# Reading a nanobody's interface with a DUF2185 protein

An aspartate in a loop, with other acidic residues nearby, marks this site on a DUF2185 domain-containing protein from Burkholderia. Beside it lie strands bearing nonpolar side chains. The binder is a nanobody, with binding loops CDR1, CDR2 and CDR3. All structures and effects on binding described here are computed, not measured.

Target sequence: MATREWPFPDPQNVAVIADKRILQGQDWIAYVSHDRDDGMWQFHANRTEPLNENDASVVSLKNVTDIDSTVFALSNLPVGWHAWRSSRNSEWKTAENKDC

Starting nanobody: EVQLQASGGGFVQPGGSLRLSCAASGSTFSLYSMGWFRQAPGKEREFVSAIKAGRRTSSYYADSVKGRFTISRDNSKNTVYLQMNSLRAEDTATYYCAPLNSFPFSDDYDYWGQGTQVTVSS

Predicted complex (target, then binder):
């Protein structure tokens, strides 16, 4: 049985910023950004406040997709765009991030 | 191609301090978000610290080093630094620097050179 091909243009081992709550299995991915300044991906949990530097770590993109494969739907999210959803089971909404 | 030279490692007693440097050549350093990674024998390479490029610079730390290590950069010297205080035996590793938009979790030493050895022993 063949596994699903890797759909991101980014390699599996590229570094990304991820909310520690996601990495610890304590929350789900509610917000994703593909940053204009440096091309970094960021994965944020369901927070009412902006993610603090202290709440984030750096891991491989593969680590994030292993935790939550629903982010594969964002593999074509352009640099400078972001995505959000209201629940783990909701479809992603996307837009250009004008704040970057 | 960017070339990176990590330096500043050595032998130190527990509780001691070291400052690592990562000099970049052949690139526009100020455009790169940079990270420090480490690998002990028989262990996977792990994230230590990172500093984003751009106007809204941010610094990130692995939980195991937070409060003890400080990352900084000097764009005029194309250099990133890692100040390591309160060193512990578990900090013993080869330390590597890499741009974050590269393959920092790859085992391919050609991207980040040989690294710099930090040994913390009593």
């Amino acid at each position: 049985m063949a596994t699903r091909e890797w759909p991101f243009p980014d390699p599996q081992n590229v570094a990304v910023i991820a909310d520690k709550r996601i990495l610890q299995g304590q929350d789900w991915i509610a917000y994703v950004s593909h940053d204009r300044d440096d091309g970094m991906w960021q994965f944020h949990a369901n927070r009412t406040e902006p993610l603090n530097e202290n709440d984030a770590s750096v891991v491989s993109l593969k680590n994030v997709t292993d935790i939550d494969s629903t982010v594969f739907a964002l593999s074509n999210l352009p640099v400078g765009w972001h995505a959000w959803r209201s629940s783990r089971n909701s479809e992603w909404k996307t837009a250009e991030n004008k704040d970057c | 191609e960017v070339q990176l030279q990590a330096s500043g490692g050595g032998f130190v007693q527990p509780g001691g301090s070291l400052r690592l440097s990562c000099a970049a050549s052949g690139s526009t350093f100020s455009l790169y978000s940079m990270g420090w990674f480490r690998q002990a024998p028989g262990k996977e390479r792990e994230f230590v610290s990172a500093i984003k490029a751009g106007r809204r610079t941010s610094s990130y730390y692995a939980d195991s080093v937070k409060g003890r290590f400080t990352i900084s950069r000097d764009n005029s010297k194309n250099t990133v630094y890692l100040q390591m205080n309160s060193l512990r035996a578990e900090d013993t590793a080869t330390y590597y620097c890499a741009p974050l938009n590269s393959f920092p979790f790859s085992d391919d030493y050609d991207y980040w050179g040989q690294g710099t050895q930090v040994t913390v022993s009593s």

Numbering runs sequentially along each chain, following no antibody scheme. Each step makes one mutation in the running best, initially the starting nanobody, and is compared with it.

## 1. What does S33A do in CDR1?

S33A is predicted to strengthen binding and joins the running best. The binder's Ser33 hydrogen-bonds to target Asp38; alanine gives up that bond but rests against both Asp38 and Met40. Binder Ala53 also gains a backbone hydrogen bond to Asp38, suggesting that removing the hydroxyl lets CDR2 settle closer.

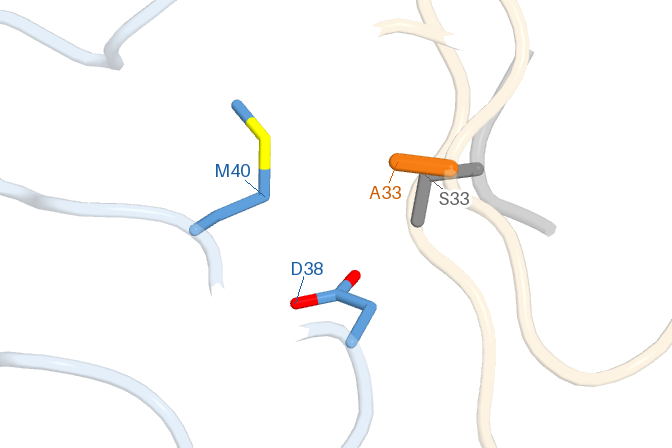
S33A beside target Asp38 and Met40, with the old side chain gray, the new one orange and target residues blue. Each close-up shows one of several predicted models, with close polar atoms joined by dashes; some don't hold up in repeat predictions, and the text doesn't count them.

## 2. How does F105H fare in CDR3?

F105H is predicted to be harmless, and the running best stays. Phenylalanine lies against target Asn13, Ala15, Val59 and Ser60, whereas the more polar histidine only grazes Asn13. Binder Phe103 also leaves target Pro11. The contacts do not explain why these losses cost so little.

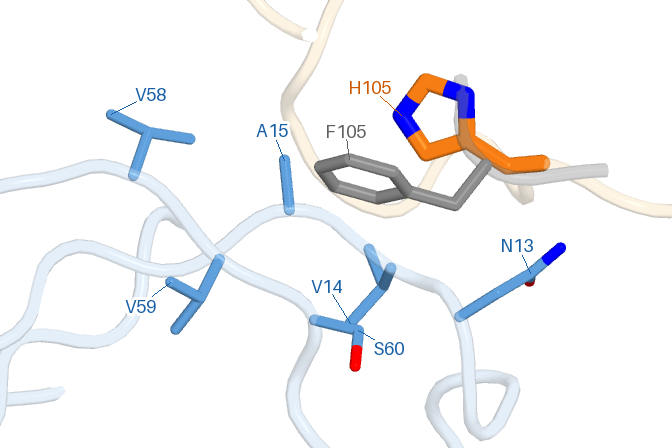
F105H with target Asn13, Ala15, Val59 and Ser60.

## 3. What follows from L100Y in CDR3?

L100Y is predicted to weaken binding and is dropped. Tyrosine keeps leucine's contacts with target Ala15 and Met40 and adds Val58, while binder Lys66 loses a hydrogen bond to the target's Asn54 backbone. A rigid, hydroxyl-bearing ring may fit this nonpolar patch less well despite reaching further.

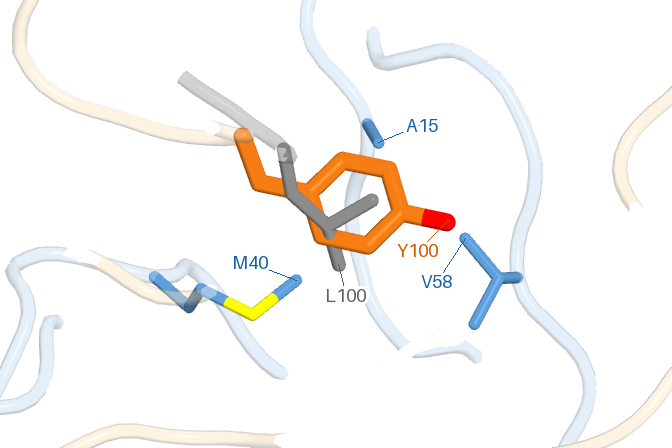
L100Y with target Ala15, Met40 and Val58.

## 4. What happens with K52H in CDR2?

K52H is predicted to be harmful, so lysine stays. Lys52 forms salt bridges with target Asp35 and Asp38 and leans on Ile17. Histidine keeps Ile17, adds Met40 and hydrogen-bonds to Asp38, but is shorter and mostly uncharged. A new salt bridge from binder Arg56 to Asp35 apparently cannot make up the difference.

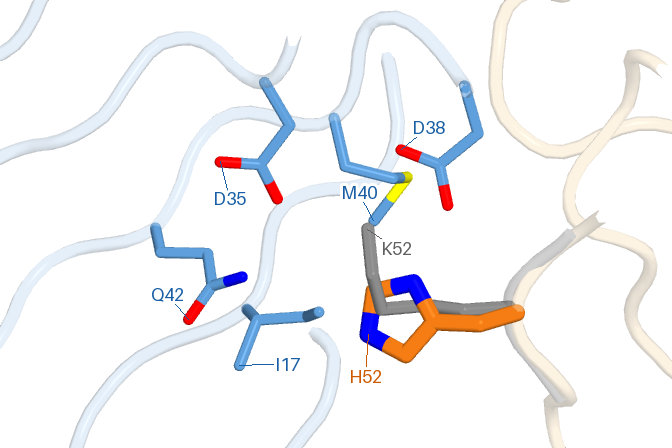
K52H with target Ile17, Asp35, Asp38 and Met40.

## 5. Where does F103D in CDR3 lead?

F103D is predicted to boost binding and is carried forward. Phenylalanine sits against target Pro11 and Asn13, while aspartate finds no lasting partner in this model, and binder Lys66 loses its bond to target Asn54. The contacts leave the gain unexplained; perhaps a small polar residue suits the loop's shape or exposure to water.

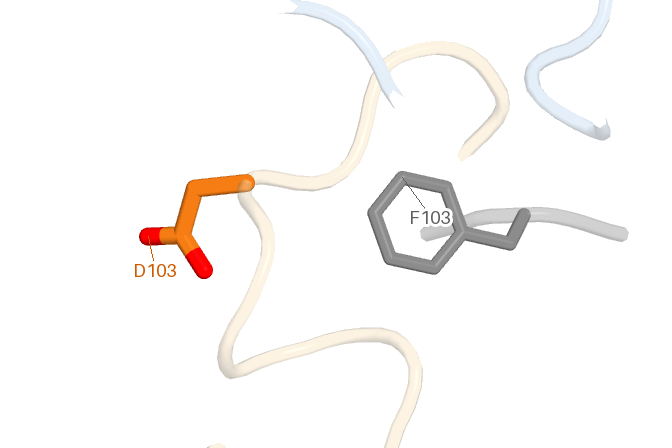
F103D with the old binder laid onto the new pose and no target residue close enough to draw.

## 6. Does S58T in CDR2 make a difference?

S58T is predicted to leave binding about the same and is not kept. Threonine still touches target Glu53 but lacks serine's hydrogen bond to it, and binder Ser59 loses its backbone bond there too. Binder Lys66 regains its bond to target Asn54, possibly offsetting these losses.

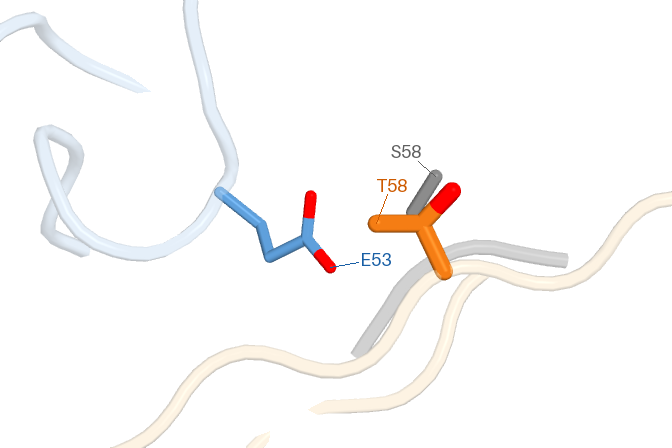
S58T with target Glu53.

## 7. How does the target respond to A53E in CDR2?

A53E is predicted to diminish binding and is set aside. Alanine nestles against target Asp38 and hydrogen-bonds to it through its backbone; glutamate hardly reaches it. Contacts shift elsewhere: binder Tyr32 meets target Asp37, but binder Ser58 leaves target Glu53. Added bulk and negative charge probably both sit poorly beside these aspartates.

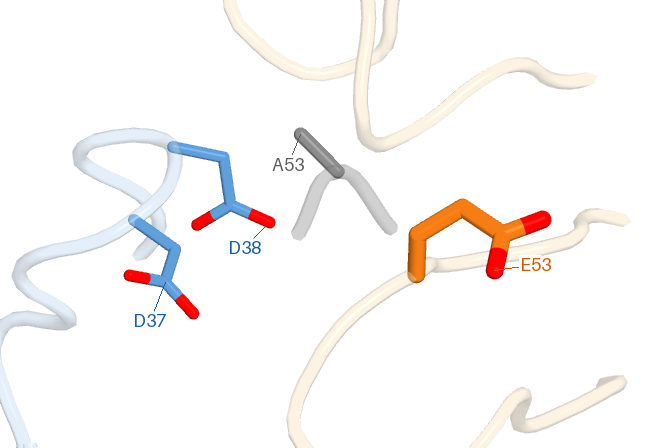
A53E with target Asp37 and Asp38.

## 8. What comes of L31V in CDR1?

The prediction for L31V is neutral, so leucine remains. Both side chains merely brush target Asp37 and Asp38, leaving little contact for the shorter valine to lose.

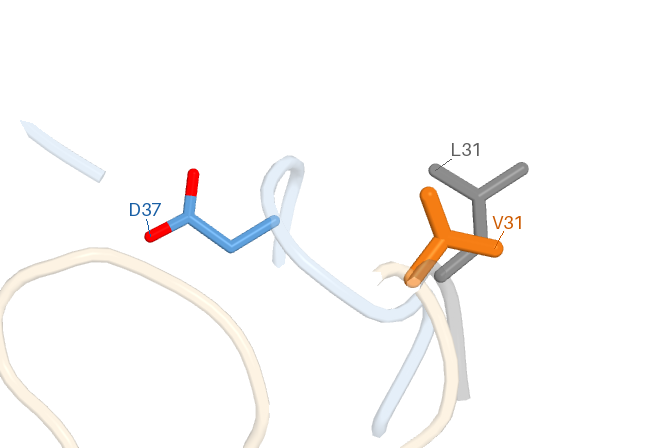
L31V with target Asp37.

## 9. What does R56H change in CDR2?

R56H is predicted to be harmless, without displacing the running best. Arginine only skims target Asp99, and histidine makes no consistent contact, while binder Lys66 regains its bond to target Asn54. A positive charge this loosely engaged appears dispensable.

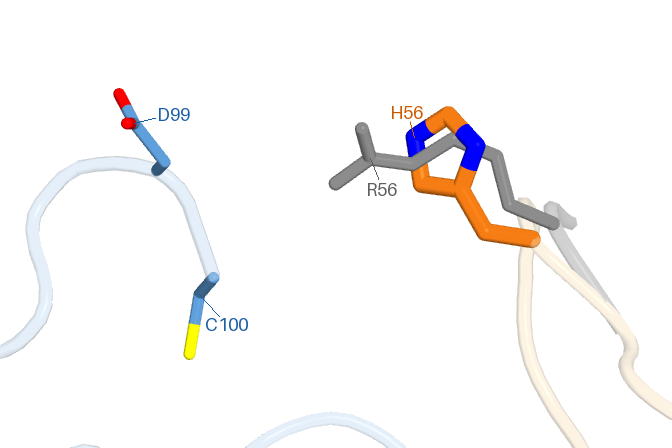
R56H with target Asp99 and Cys100.

## 10. How does A33V play out in CDR1?

A33V is predicted to weaken binding greatly, and alanine stays. Valine touches target Asp38 and Met40 just as alanine does, but binder Ala53 loses its contact and backbone hydrogen bond with Asp38. The branched side chain seems to wedge CDR2 away from that aspartate.

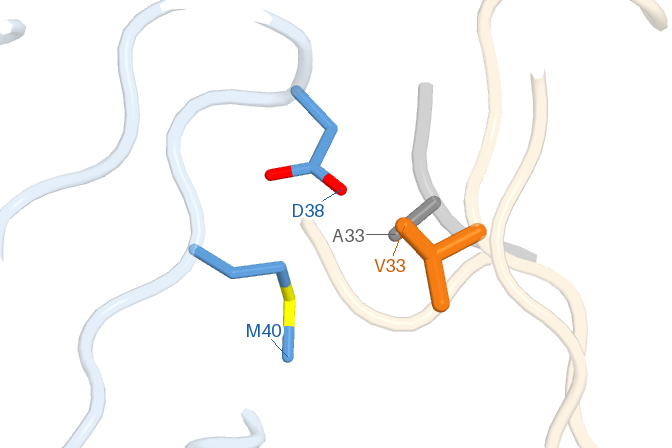
A33V with target Asp38 and Met40.

## 11. What is the effect of N101D in CDR3?

N101D is predicted to have little effect and is not adopted. Asparagine and the similarly shaped aspartate each make only glancing contact with target Val14, so the new charge probably has little to interact with.

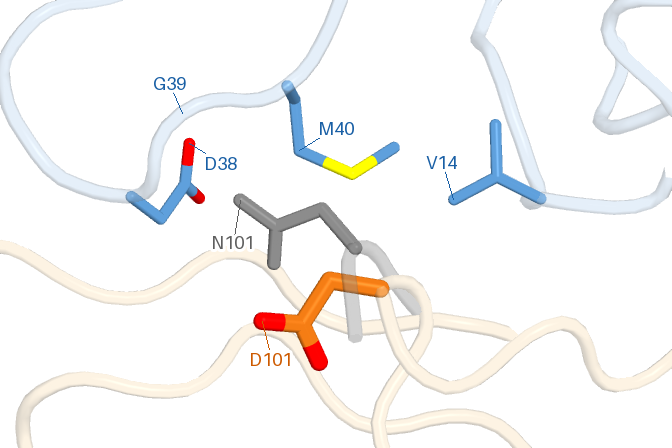
N101D with target Val14, Asp38 and Met40.

## 12. What does A33L do in CDR1?

A33L is predicted to be harmful, though less so than valine, and is discarded. Leucine retains target Asp38 and Met40, and binder Lys52 gains contact with Met40, but binder Ala53 again loses its hold on Asp38. Space appears tight here; leucine, branching further from the backbone, may adjust more easily than valine.

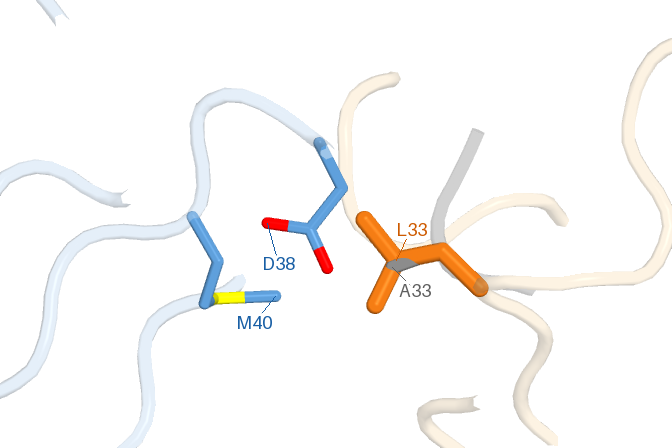
A33L with target Asp38 and Met40.

## 13. How does S106D fare in CDR3?

With S106D, predicted binding is essentially unchanged, as is the running best. Serine has no stable partner and aspartate only grazes target Asn13, consistent with a peripheral position. Binder Lys66 regains its bond to target Asn54, again without an overall gain.

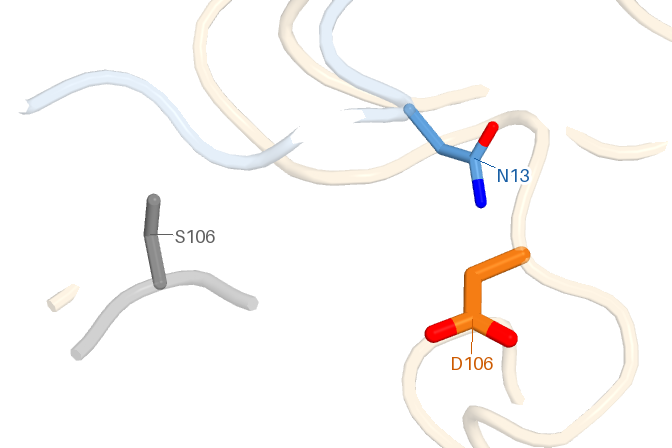
S106D with target Asn13, the old binder laid onto the new pose.

## 14. What happens with L100G in CDR3?

L100G is predicted to diminish binding sharply, so leucine is retained. Leu100 covers target Ala15 and Met40 and shares a backbone hydrogen bond with Ala15. With glycine, the complex cannot be modelled reliably, so its contacts are unknown. Losing the nonpolar side chain and loosening the loop are both plausible causes.

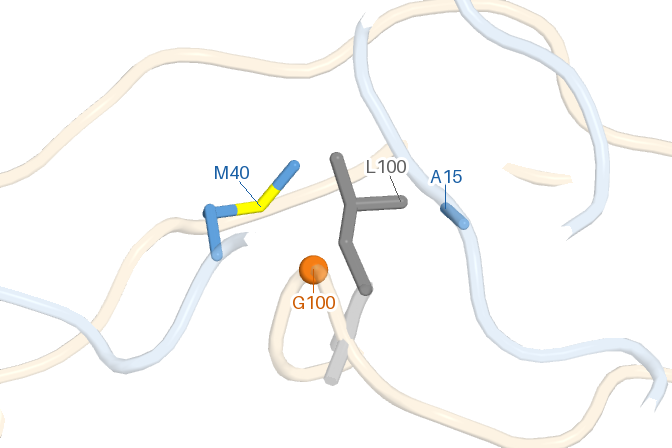
L100G with target Ala15 and Met40.

## 15. Where does K52P in CDR2 lead?

K52P is predicted to be very harmful and is dropped. Lysine's salt bridges to target Asp35 and Asp38 and its contact with Ile17 give way to a faint touch on Asp38. Binder Ser58 and Ser59 also lose their hydrogen bonds to target Glu53. Like histidine, proline lacks lysine's reach and full charge, and it may distort the backbone too.

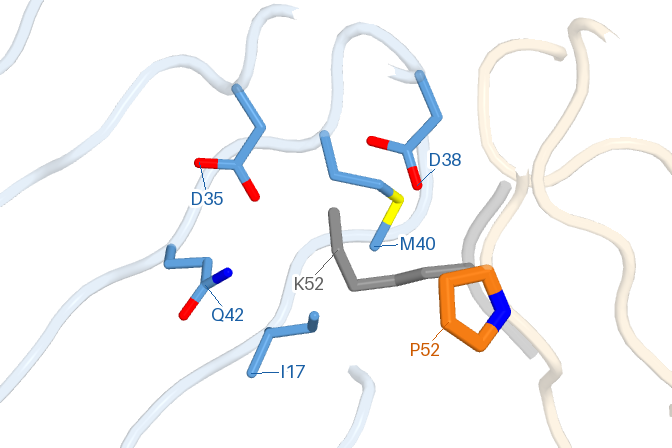
K52P with target Ile17, Asp35 and Asp38.

## 16. What comes of P104V in CDR3?

P104V is predicted to be helpful and enters the running best. Proline has no persistent contact at this stage; valine lightly touches target Asn13 and Ala15, while binder Leu100 loses its backbone bond to Ala15. These changes hardly explain the gain, but removing proline's ring may let CDR3 take a better-fitting shape.

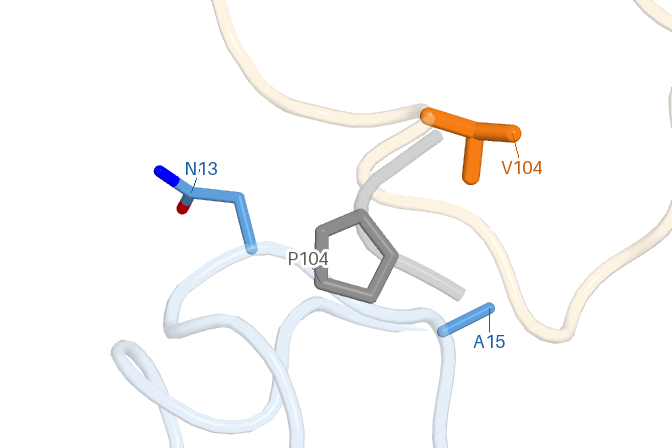
P104V with target Asn13 and Ala15, the old binder laid onto the new pose.

## 17. Does D103S in CDR3 make a difference?

D103S is predicted to be harmless, and aspartate stays. With Val104 next door, Asp103 now lies against target Pro11 and Asn13 and hydrogen-bonds to the backbone of Asn13 and Val14. Serine keeps only the contact with Asn13, suggesting that being small and polar matters more here than those bonds.

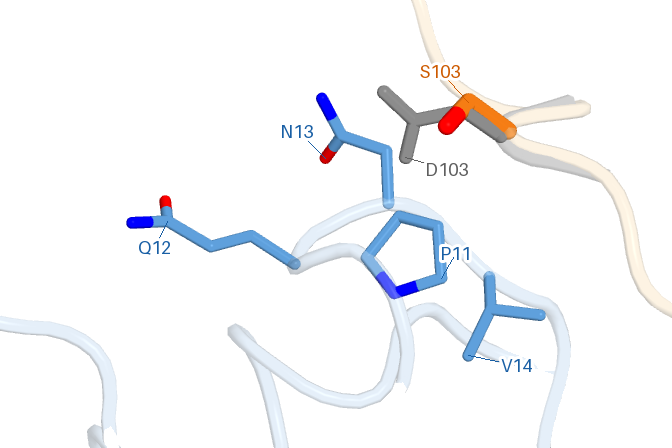
D103S with target Pro11, Asn13 and Val14.

## 18. What does L31S change in CDR1?

L31S is predicted to neither strengthen nor weaken binding appreciably, and is not kept. Serine, like leucine and valine, just skirts target Asp37 and Asp38, so neither size nor polarity seems to matter much here.

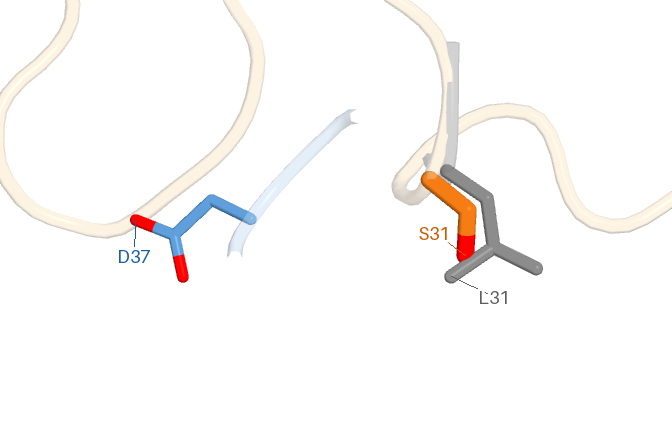
L31S with target Asp37.

## Which design comes out ahead?

The overall best carries S33A, F103D and P104V. It is predicted to bind far more strongly than the starting nanobody, with a confidently modelled interface.

Final nanobody: EVQLQASGGGFVQPGGSLRLSCAASGSTFSLYAMGWFRQAPGKEREFVSAIKAGRRTSSYYADSVKGRFTISRDNSKNTVYLQMNSLRAEDTATYYCAPLNSDVFSDDYDYWGQGTQVTVSS

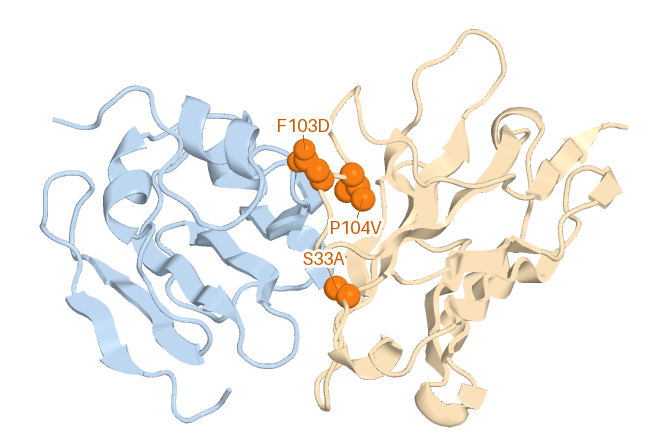
The final complex, with the target pale blue, the binder pale orange and side chains that differ from the start as orange spheres.

## What does this target want from a binder?

The predictions favor a close fit around target Asp38. Binder position 52 needs lysine's long, positive side chain to bridge Asp35 and Asp38. Alanines at binder positions 33 and 53 appear to leave room for the CDR2 backbone to bond to Asp38.

In CDR3, they favor leucine at 100 over target Ala15 and Met40, a small polar residue at 103, and valine over proline at 104. Binder Phe105 covers the neighboring surface, although histidine is tolerated. The framework adds contacts untested by mutation: Tyr60 and Phe47 against the target's nonpolar strand residues, and Asp63 paired with target Lys20. Binder positions 31, 56, 58, 101 and 106 accept the substitutions tried.

The predictions argue against bulk at binder position 33, glutamate at 53, histidine or proline at 52, and tyrosine or glycine at 100.